Mutating a minibinder against a bacterial acylphosphatase-like domain

The starting design is a 65-residue, three-helix minibinder that lays its first two helices against an acylphosphatase-like domain-containing protein from bacteria. All structures here are predicted, and the binding outcomes are computed from them rather than measured.

Target: MHKCLIITFSVLSQDDFLRGFIQKNAAKFGLEGTAQFIEDGLVKIHACGAKDEVDNFLDLLHKSAAEKGLEDIEIEPFMKDRDFRGIFRVIGEE

Starting design: SAEAELKREKLEKEKYMLMQIWDRMPEDSPYHEEMQSLFRQVAKAKTMAEFEALKARVYALEAKQ

This is the structural model for those sequences.
């Protein structure tokens, strides 16, 4: 079953290690979508993939929250209305 | 505390389980936008009382289909 989630959380400090952590693990789980690093430490992830792999990615974020400083993880379903082309990309702060 | 962490974990699991309603909505449902807006509010609930009120609204919207 295919699943699409918007995952949102705050971080106290944005750094290249967090960006790499998200990129590597989303790719490892075969997810497509984006991670958008936004002002004031807000991160918004659009992730689509197999249900079990989306679940695995979300579980990883919850398990890593204390070490990585992730706060207030929120999830929301969405209808996939664009083509992510089978890749997961991290987008920098605007 | 351990009790506070268990309550938080239960709340997050309940939010995740409620998403099964989204998964079973017909693709052509006219209510996807309204349901997504409700799930956005579900995501922000901090207490079981807030969650239960939103869960009732999710079920009420599902019943319109």
């Amino acid at each position: 079953m295919h699943k699409c989630l918007i995952i949102t959380f705050s971080v106290l400090s944005q750094d290249d290690f967090l960006r790499g952590f998200i990129q590597k693990n989303a790719a490892k789980f075969g997810l497509e979508g984006t991670a958008q690093f936004i002002e004031d430490g807000l991160v918004k992830i659009h992730a689509c993939g197999a249900k079990d792999e989306v679940d695995n990615f979300l579980d990883l974020l919850h398990k890593s929250a204390a070490e990585k400083g992730l706060e207030d993880i929120e999830i929301e379903p969405f209808m996939k209305d664009r083509d992510f082309r089978g890749i997961f990309r991290v987008i920098g702060e605007e | 505390s351990a009790e506070a962490e268990l309550k938080r974990e239960k709340l997050e699991k309940e939010k995740y389980m409620l998403m099964q309603i989204w998964d079973r909505m017909p693709e052509d449902s006219p209510y996807h936008e309204e349901m997504q807006s409700l799930f956005r509010q579900v995501a922000k609930a901090k207490t079981m009382a807030e969650f239960e009120a939103l869960k009732a609204r999710v079920y009420a919207l599902e019943a319109k289909q």

From the binder's first helix, Tyr16 hydrogen-bonds to target Asp55, Met19 sits against the target's strands, Trp22 covers target Pro77 through Met79, and Asp23 pairs with target Lys3. From the second, His32, Gln36, Phe39, Arg40 and Lys44 line the target from Glu74 to Met79. Each variant mutates the reference, meaning the best binder so far, and is compared with it.

1. What do M19H and K46Q do? Met19 touches target Leu5, Ile75, Glu76 and Pro77, while loop residue Lys46 has no lasting partner. The variant is expected to be a far weaker binder. No reliable binding arrangement emerges, perhaps because nothing here compensates for losing methionine's flexible, nonpolar packing.

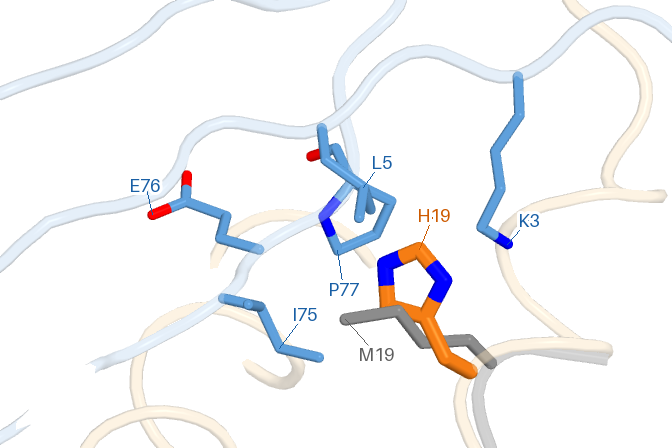
M19H is overlaid on the reference pose, with the old side chain gray, the new one orange, and target residues including Leu5 and Ile75 blue. These views use one predicted model apiece and draw its polar contacts as dashes; the discussion ignores those that don't recur across predictions.

2. What if M19H comes with R57K instead? Arg57, in the third helix, makes no steady target contact. This pair also underperforms badly in silico. Its placement is again uncertain, and the shared mutation is the likely cause in this background.

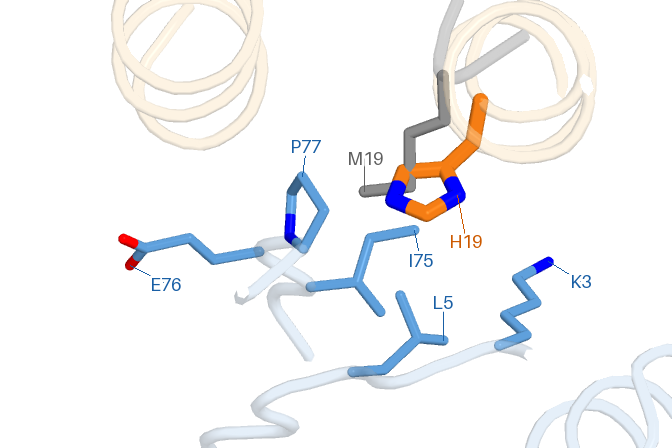
M19H is shown with target Leu5, Ile75 and Pro77.

3. How do E12S, Y16F, Q36L and R40K fare? Glu12 grazes target Ile73, Tyr16 meets target Asp55, Leu58 and Ile75, and Gln36 and Arg40 both engage target Glu76. The mutations are expected to reduce affinity. Lys40 keeps the salt bridge, but Phe16 and Leu36 offer only packing, so lost hydrogen bonds may contribute.

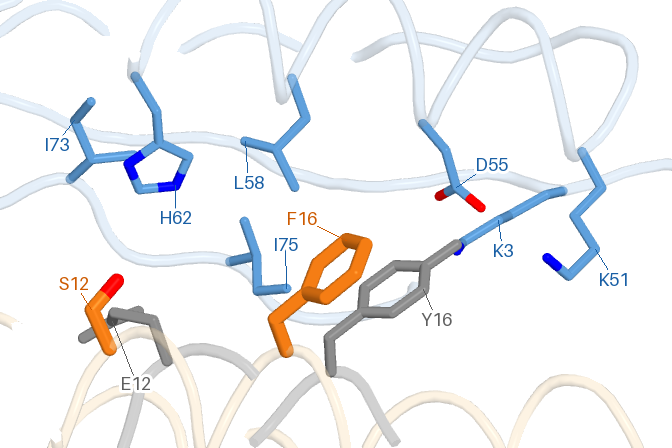
Y16F and E12S appear with target Asp55, Leu58, His62 and Ile73.

4. What comes of E9K, M19H, Q20R and S37A? Of the original residues, only Met19 steadily touches the target. The variant outperforms in silico and becomes the reference. His19 hydrogen-bonds to target Lys3 and Asp55 while resting on Leu5 and Ile75. Arg20 forms a salt bridge with target Asp55, despite lying near the target's positive Lys3, and Tyr16 now bonds to target Asp59 instead. Arg20 may be what makes histidine workable, though no variant isolates it.

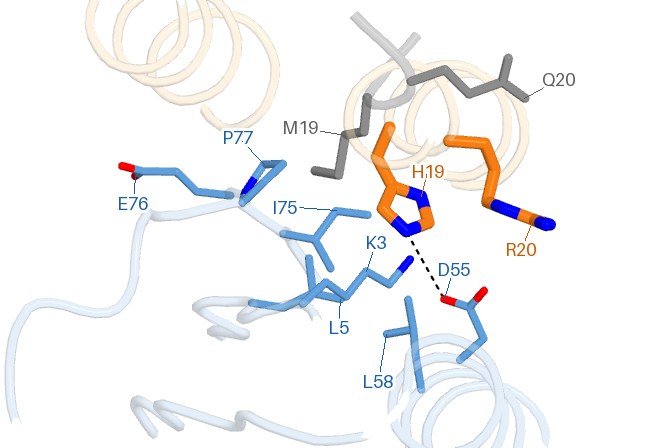
M19H and Q20R are shown with target Lys3, Leu5, Asp55 and Ile75.

5. Where do A2P, H19E, R20E and A43R lead? His19 and Arg20 both hold target Asp55, Ala43 brushes target Glu74 and Ile75, and Ala2 has no partner. The set is expected to hurt greatly. The binder adopts a different pose, with Glu19 pairing with target Arg89, Glu20 beside target Asp83, and Arg43 pairing with target Glu94. At the original site, target Asp55 would probably repel the new glutamates.

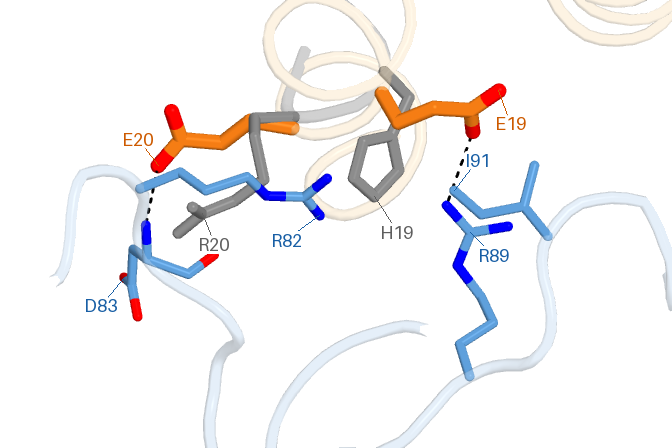
H19E and R20E appear with target Arg82, Asp83, Arg89 and Ile91, the old binder overlaid on the variant's pose.

6. What about Y16H, D23T, F39L and R40K? The original residues engage target Asp59, Lys3, Pro77 and Glu76, respectively. Affinity is expected to fall sharply. The binder has no dependable placement, possibly because shrinking two aromatic residues and removing a charge pair loosens both contacting helices.

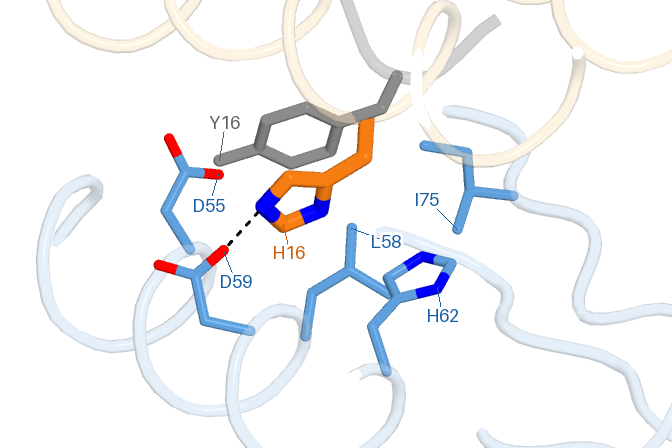
Y16H is shown with target Asp55, Leu58 and Asp59.

7. How does the binder respond to E12A, Y16A, R20Y and F39I? Glu12 skims target His62, Tyr16 meets target Leu58 and Asp59, Arg20 pairs with target Asp55, and Phe39 covers target Pro77. It underperforms heavily in silico. No clear complex is predicted, and the lost rings and salt bridge are all plausible causes.

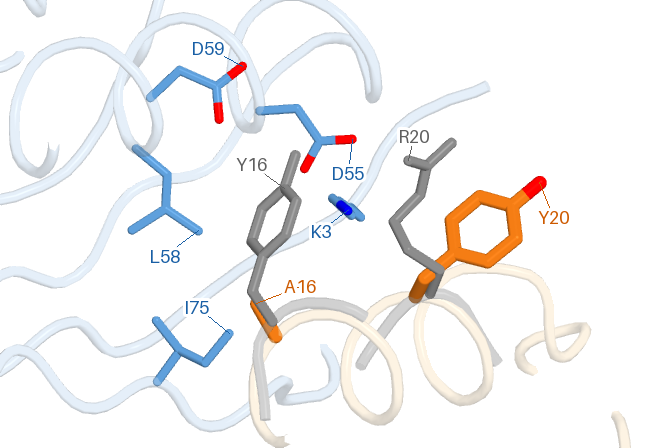
Y16A and R20Y are overlaid on the reference pose beside target Asp55, Leu58 and Asp59.

8. What follows from R8E, E12D, Q36H and A43E? Arg8 forms a salt bridge with target Asp72, Gln36 hydrogen-bonds to target Glu76, and Glu12 and Ala43 make glancing contacts. A much weaker binder is expected. Its position is unresolved, but added negative charge probably suits this acidic stretch of the target poorly.

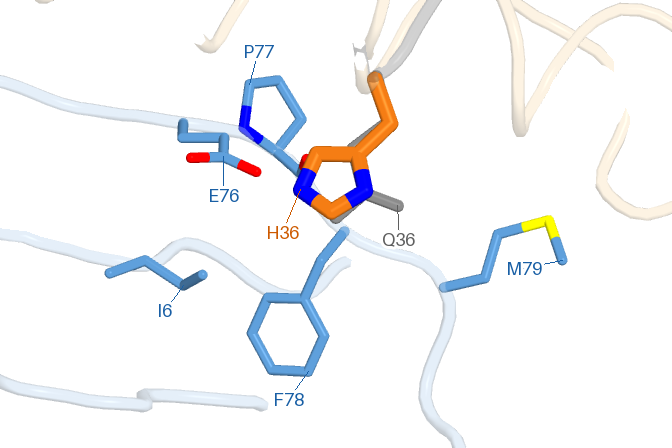
Q36H is overlaid on the reference pose beside target Glu76 and Phe78.

9. Do R8K, R20D, Q36V and F39Y help or hurt? The original side chains meet target Asp72, Asp55, Glu76 and Pro77, in that order. They are expected to hurt considerably. With no trustworthy pose, the reasons are tentative: Asp20 could repel target Asp55, and valine cannot supply glutamine's hydrogen bond.

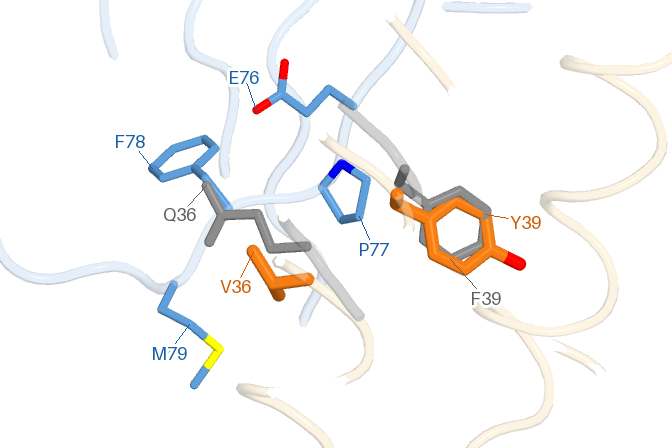
Q36V and F39Y appear with target Glu76 through Met79.

10. What happens with Y16H and W22M? Tyr16 rests on target Leu58 and bonds to Asp59, while Trp22 spans target Pro77, Phe78 and Met79. The pair is expected to reduce affinity greatly. The prediction settles on no arrangement, perhaps because the smaller side chains cannot cover the same surfaces.

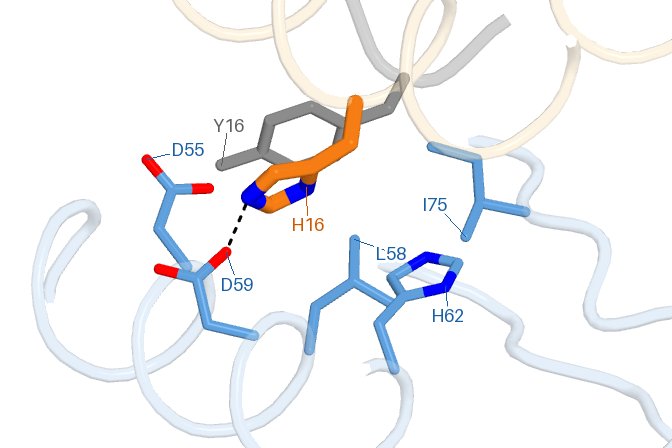
Y16H appears with target Leu58, Asp59 and His62.

11. How do K9R, K13F, H19T and M48E compare? Only His19 has steady partners, target Lys3, Asp55, Leu5 and Ile75. The variant underperforms in silico. Thr19 keeps the bond to target Lys3 and touches Pro77 but loses the other partners, suggesting that threonine is too short to fill this site.

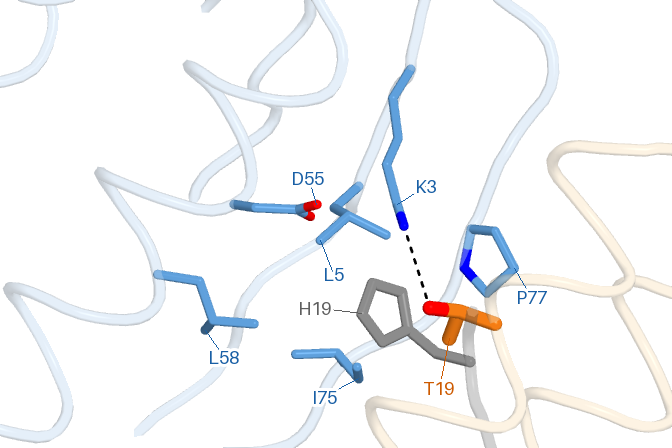
H19T is shown with target Lys3, Leu5, Ile75 and Pro77.

12. What is the effect of K9Y, E12Q, H32N and Q36L? Lys9 has no partner, Glu12 grazes target His62 and Ile73, His32 leans on target Met79, and Gln36 meets target Glu76 and Phe78. The variant is expected to bind more weakly. Gln12 gains a hydrogen bond to the backbone of target Ile73, and Leu36 touches target Pro77 and Met79. However, Asn32 disengages and position 36 loses its hydrogen bond, which may outweigh those gains.

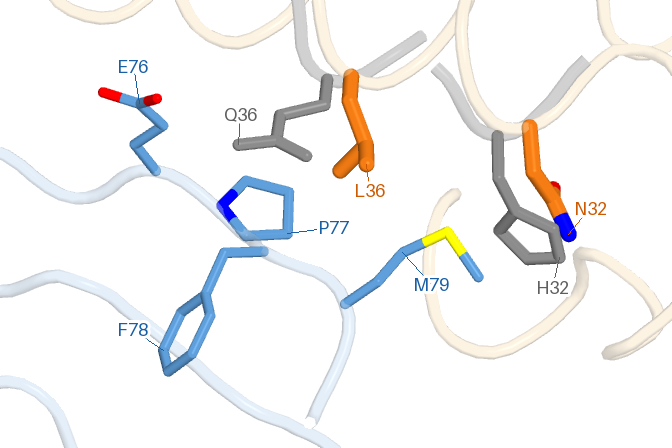
Q36L and H32N are shown with target Glu76 through Met79.

13. What do Y16N, D23E, H32F and F39L bring? Tyr16 contacts target Leu58 and Asp59, Asp23 target Lys3 and Lys51, His32 target Met79, and Phe39 target Pro77. In silico, the variant underperforms by a wide margin. It cannot be placed reliably, and losing the rings at 16 and 39 may be responsible.

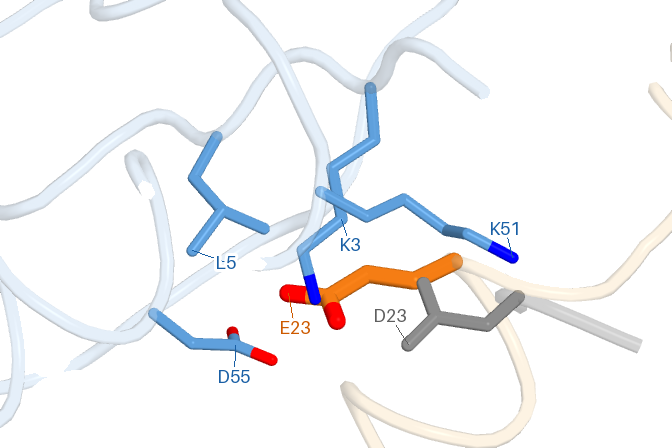
D23E is overlaid on the reference pose beside target Lys3, Lys51 and Asp55.

14. How do V42I and R57K fare? Neither Val42, in the second helix, nor Arg57, in the third, steadily touches the target. The pair is expected to enhance affinity, and this variant becomes the reference. The new residues have no steady partners either, so contacts do not explain the gain. Isoleucine might improve the binder's internal packing.

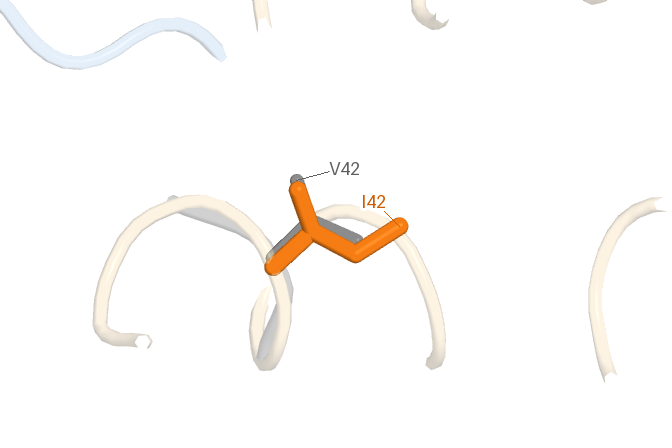
V42I is shown with no target residue near enough to draw.

15. What results from R8V, E27L, Q36H and F39H? Arg8 now only brushes target Asp72, loop residue Glu27 touches target Met1, Gln36 engages target Glu76 through Phe78, and Phe39 covers target Pro77. The set is expected to hurt severely. No convincing pose appears, possibly because the histidines fit poorly around target Pro77.

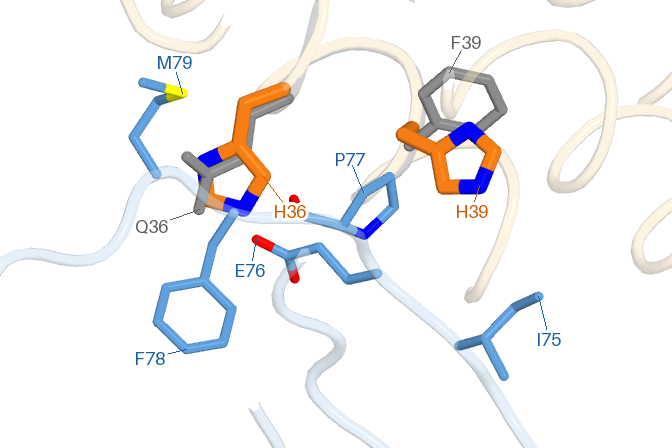
Q36H and F39H are overlaid on the reference pose beside target Glu76, Pro77 and Phe78.

16. What about H19F with D23Q? His19 bonds to target Lys3 and touches Leu5 and Ile75, while Asp23 pairs with the same lysine but lies near the acidic target Asp55. Predicted affinity is about the same, so the reference stays. The pose shifts, with Phe19 against target Leu5, Leu58 and Ile75, and Gln23 bonding to target Asp59. These contacts may offset the lost bonds to target Lys3 and Trp22's departure from target Phe78 and Met79.

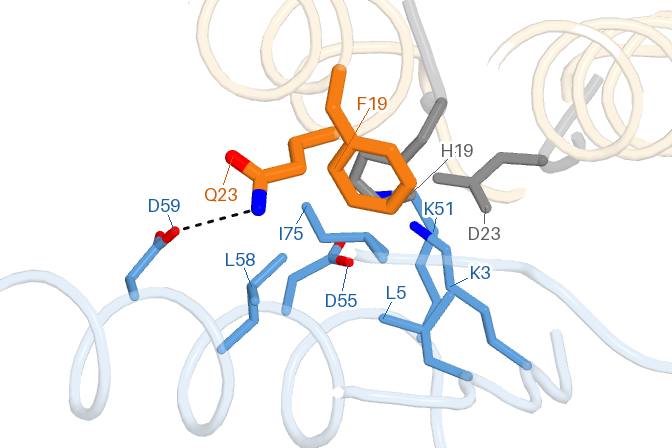
H19F and D23Q appear with target Lys3, Leu5, Leu58 and Asp59.

17. Where do R8L, E27A, F39L and R40K lead? Arg8 grazes target Asp72, and the others meet target Met1, Pro77 and Glu76, respectively. A far weaker binder is expected. Its placement is uncertain, as in every variant that replaces Phe39, which suggests that this ring matters.

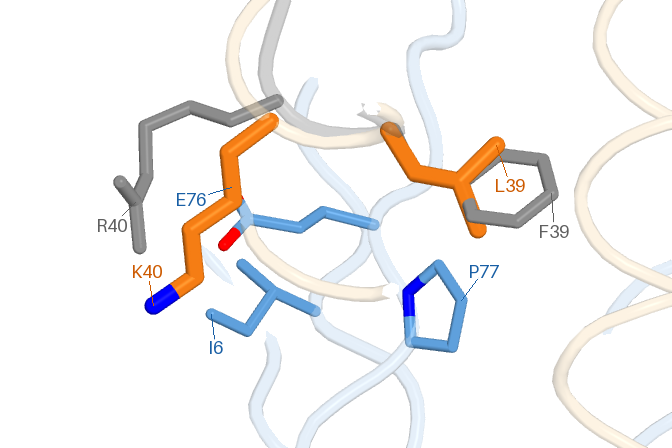
F39L and R40K are overlaid on the reference pose beside target Ile6, Glu76 and Pro77.

The best design overall is variant 14, which carries E9K, M19H, Q20R, S37A, V42I and R57K. Its interface is confidently predicted, and it is expected to be a stronger binder than the starting design.

Final design: SAEAELKRKKLEKEKYMLHRIWDRMPEDSPYHEEMQALFRQIAKAKTMAEFEALKAKVYALEAKQ

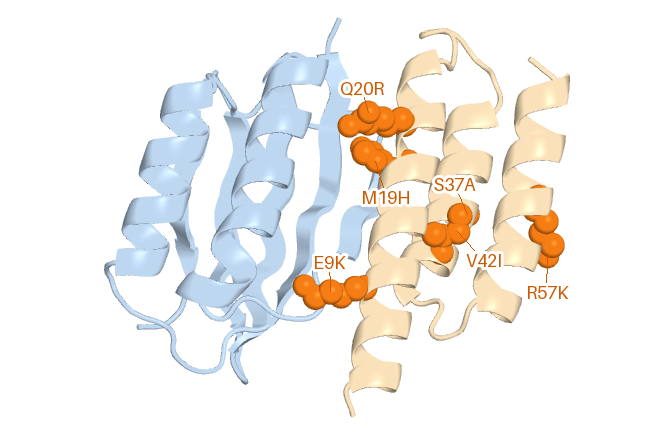
The whole final complex shows the target in pale blue and the binder in pale orange, with side chains that differ from the start as orange spheres.

Against this target, the predictions favor aromatic packing bordered by polar bonds. On the binder's first helix, that means Tyr16 at target Leu58 and Asp59, and Trp22 over target Pro77 through Met79. Position 19 appears to need enough bulk to reach target Leu5 and Ile75. Histidine serves in designs that also have Arg20, placed near target Asp55, with Asp23 pairing with target Lys3. Phe19 with Gln23 does about as well.

On the second helix, the predictions favor His32 by target Met79, Phe39 on target Pro77, a hydrogen-bonding Gln36 at target Glu76, and positive Arg40 and Lys44 opposite target Glu76 and Glu74. They disfavor variants that replace Tyr16, Gln36 or Phe39, or that add acidic residues facing target Asp55, Asp72 or Glu74. Because every variant combines mutations, these preferences at single positions remain inferences.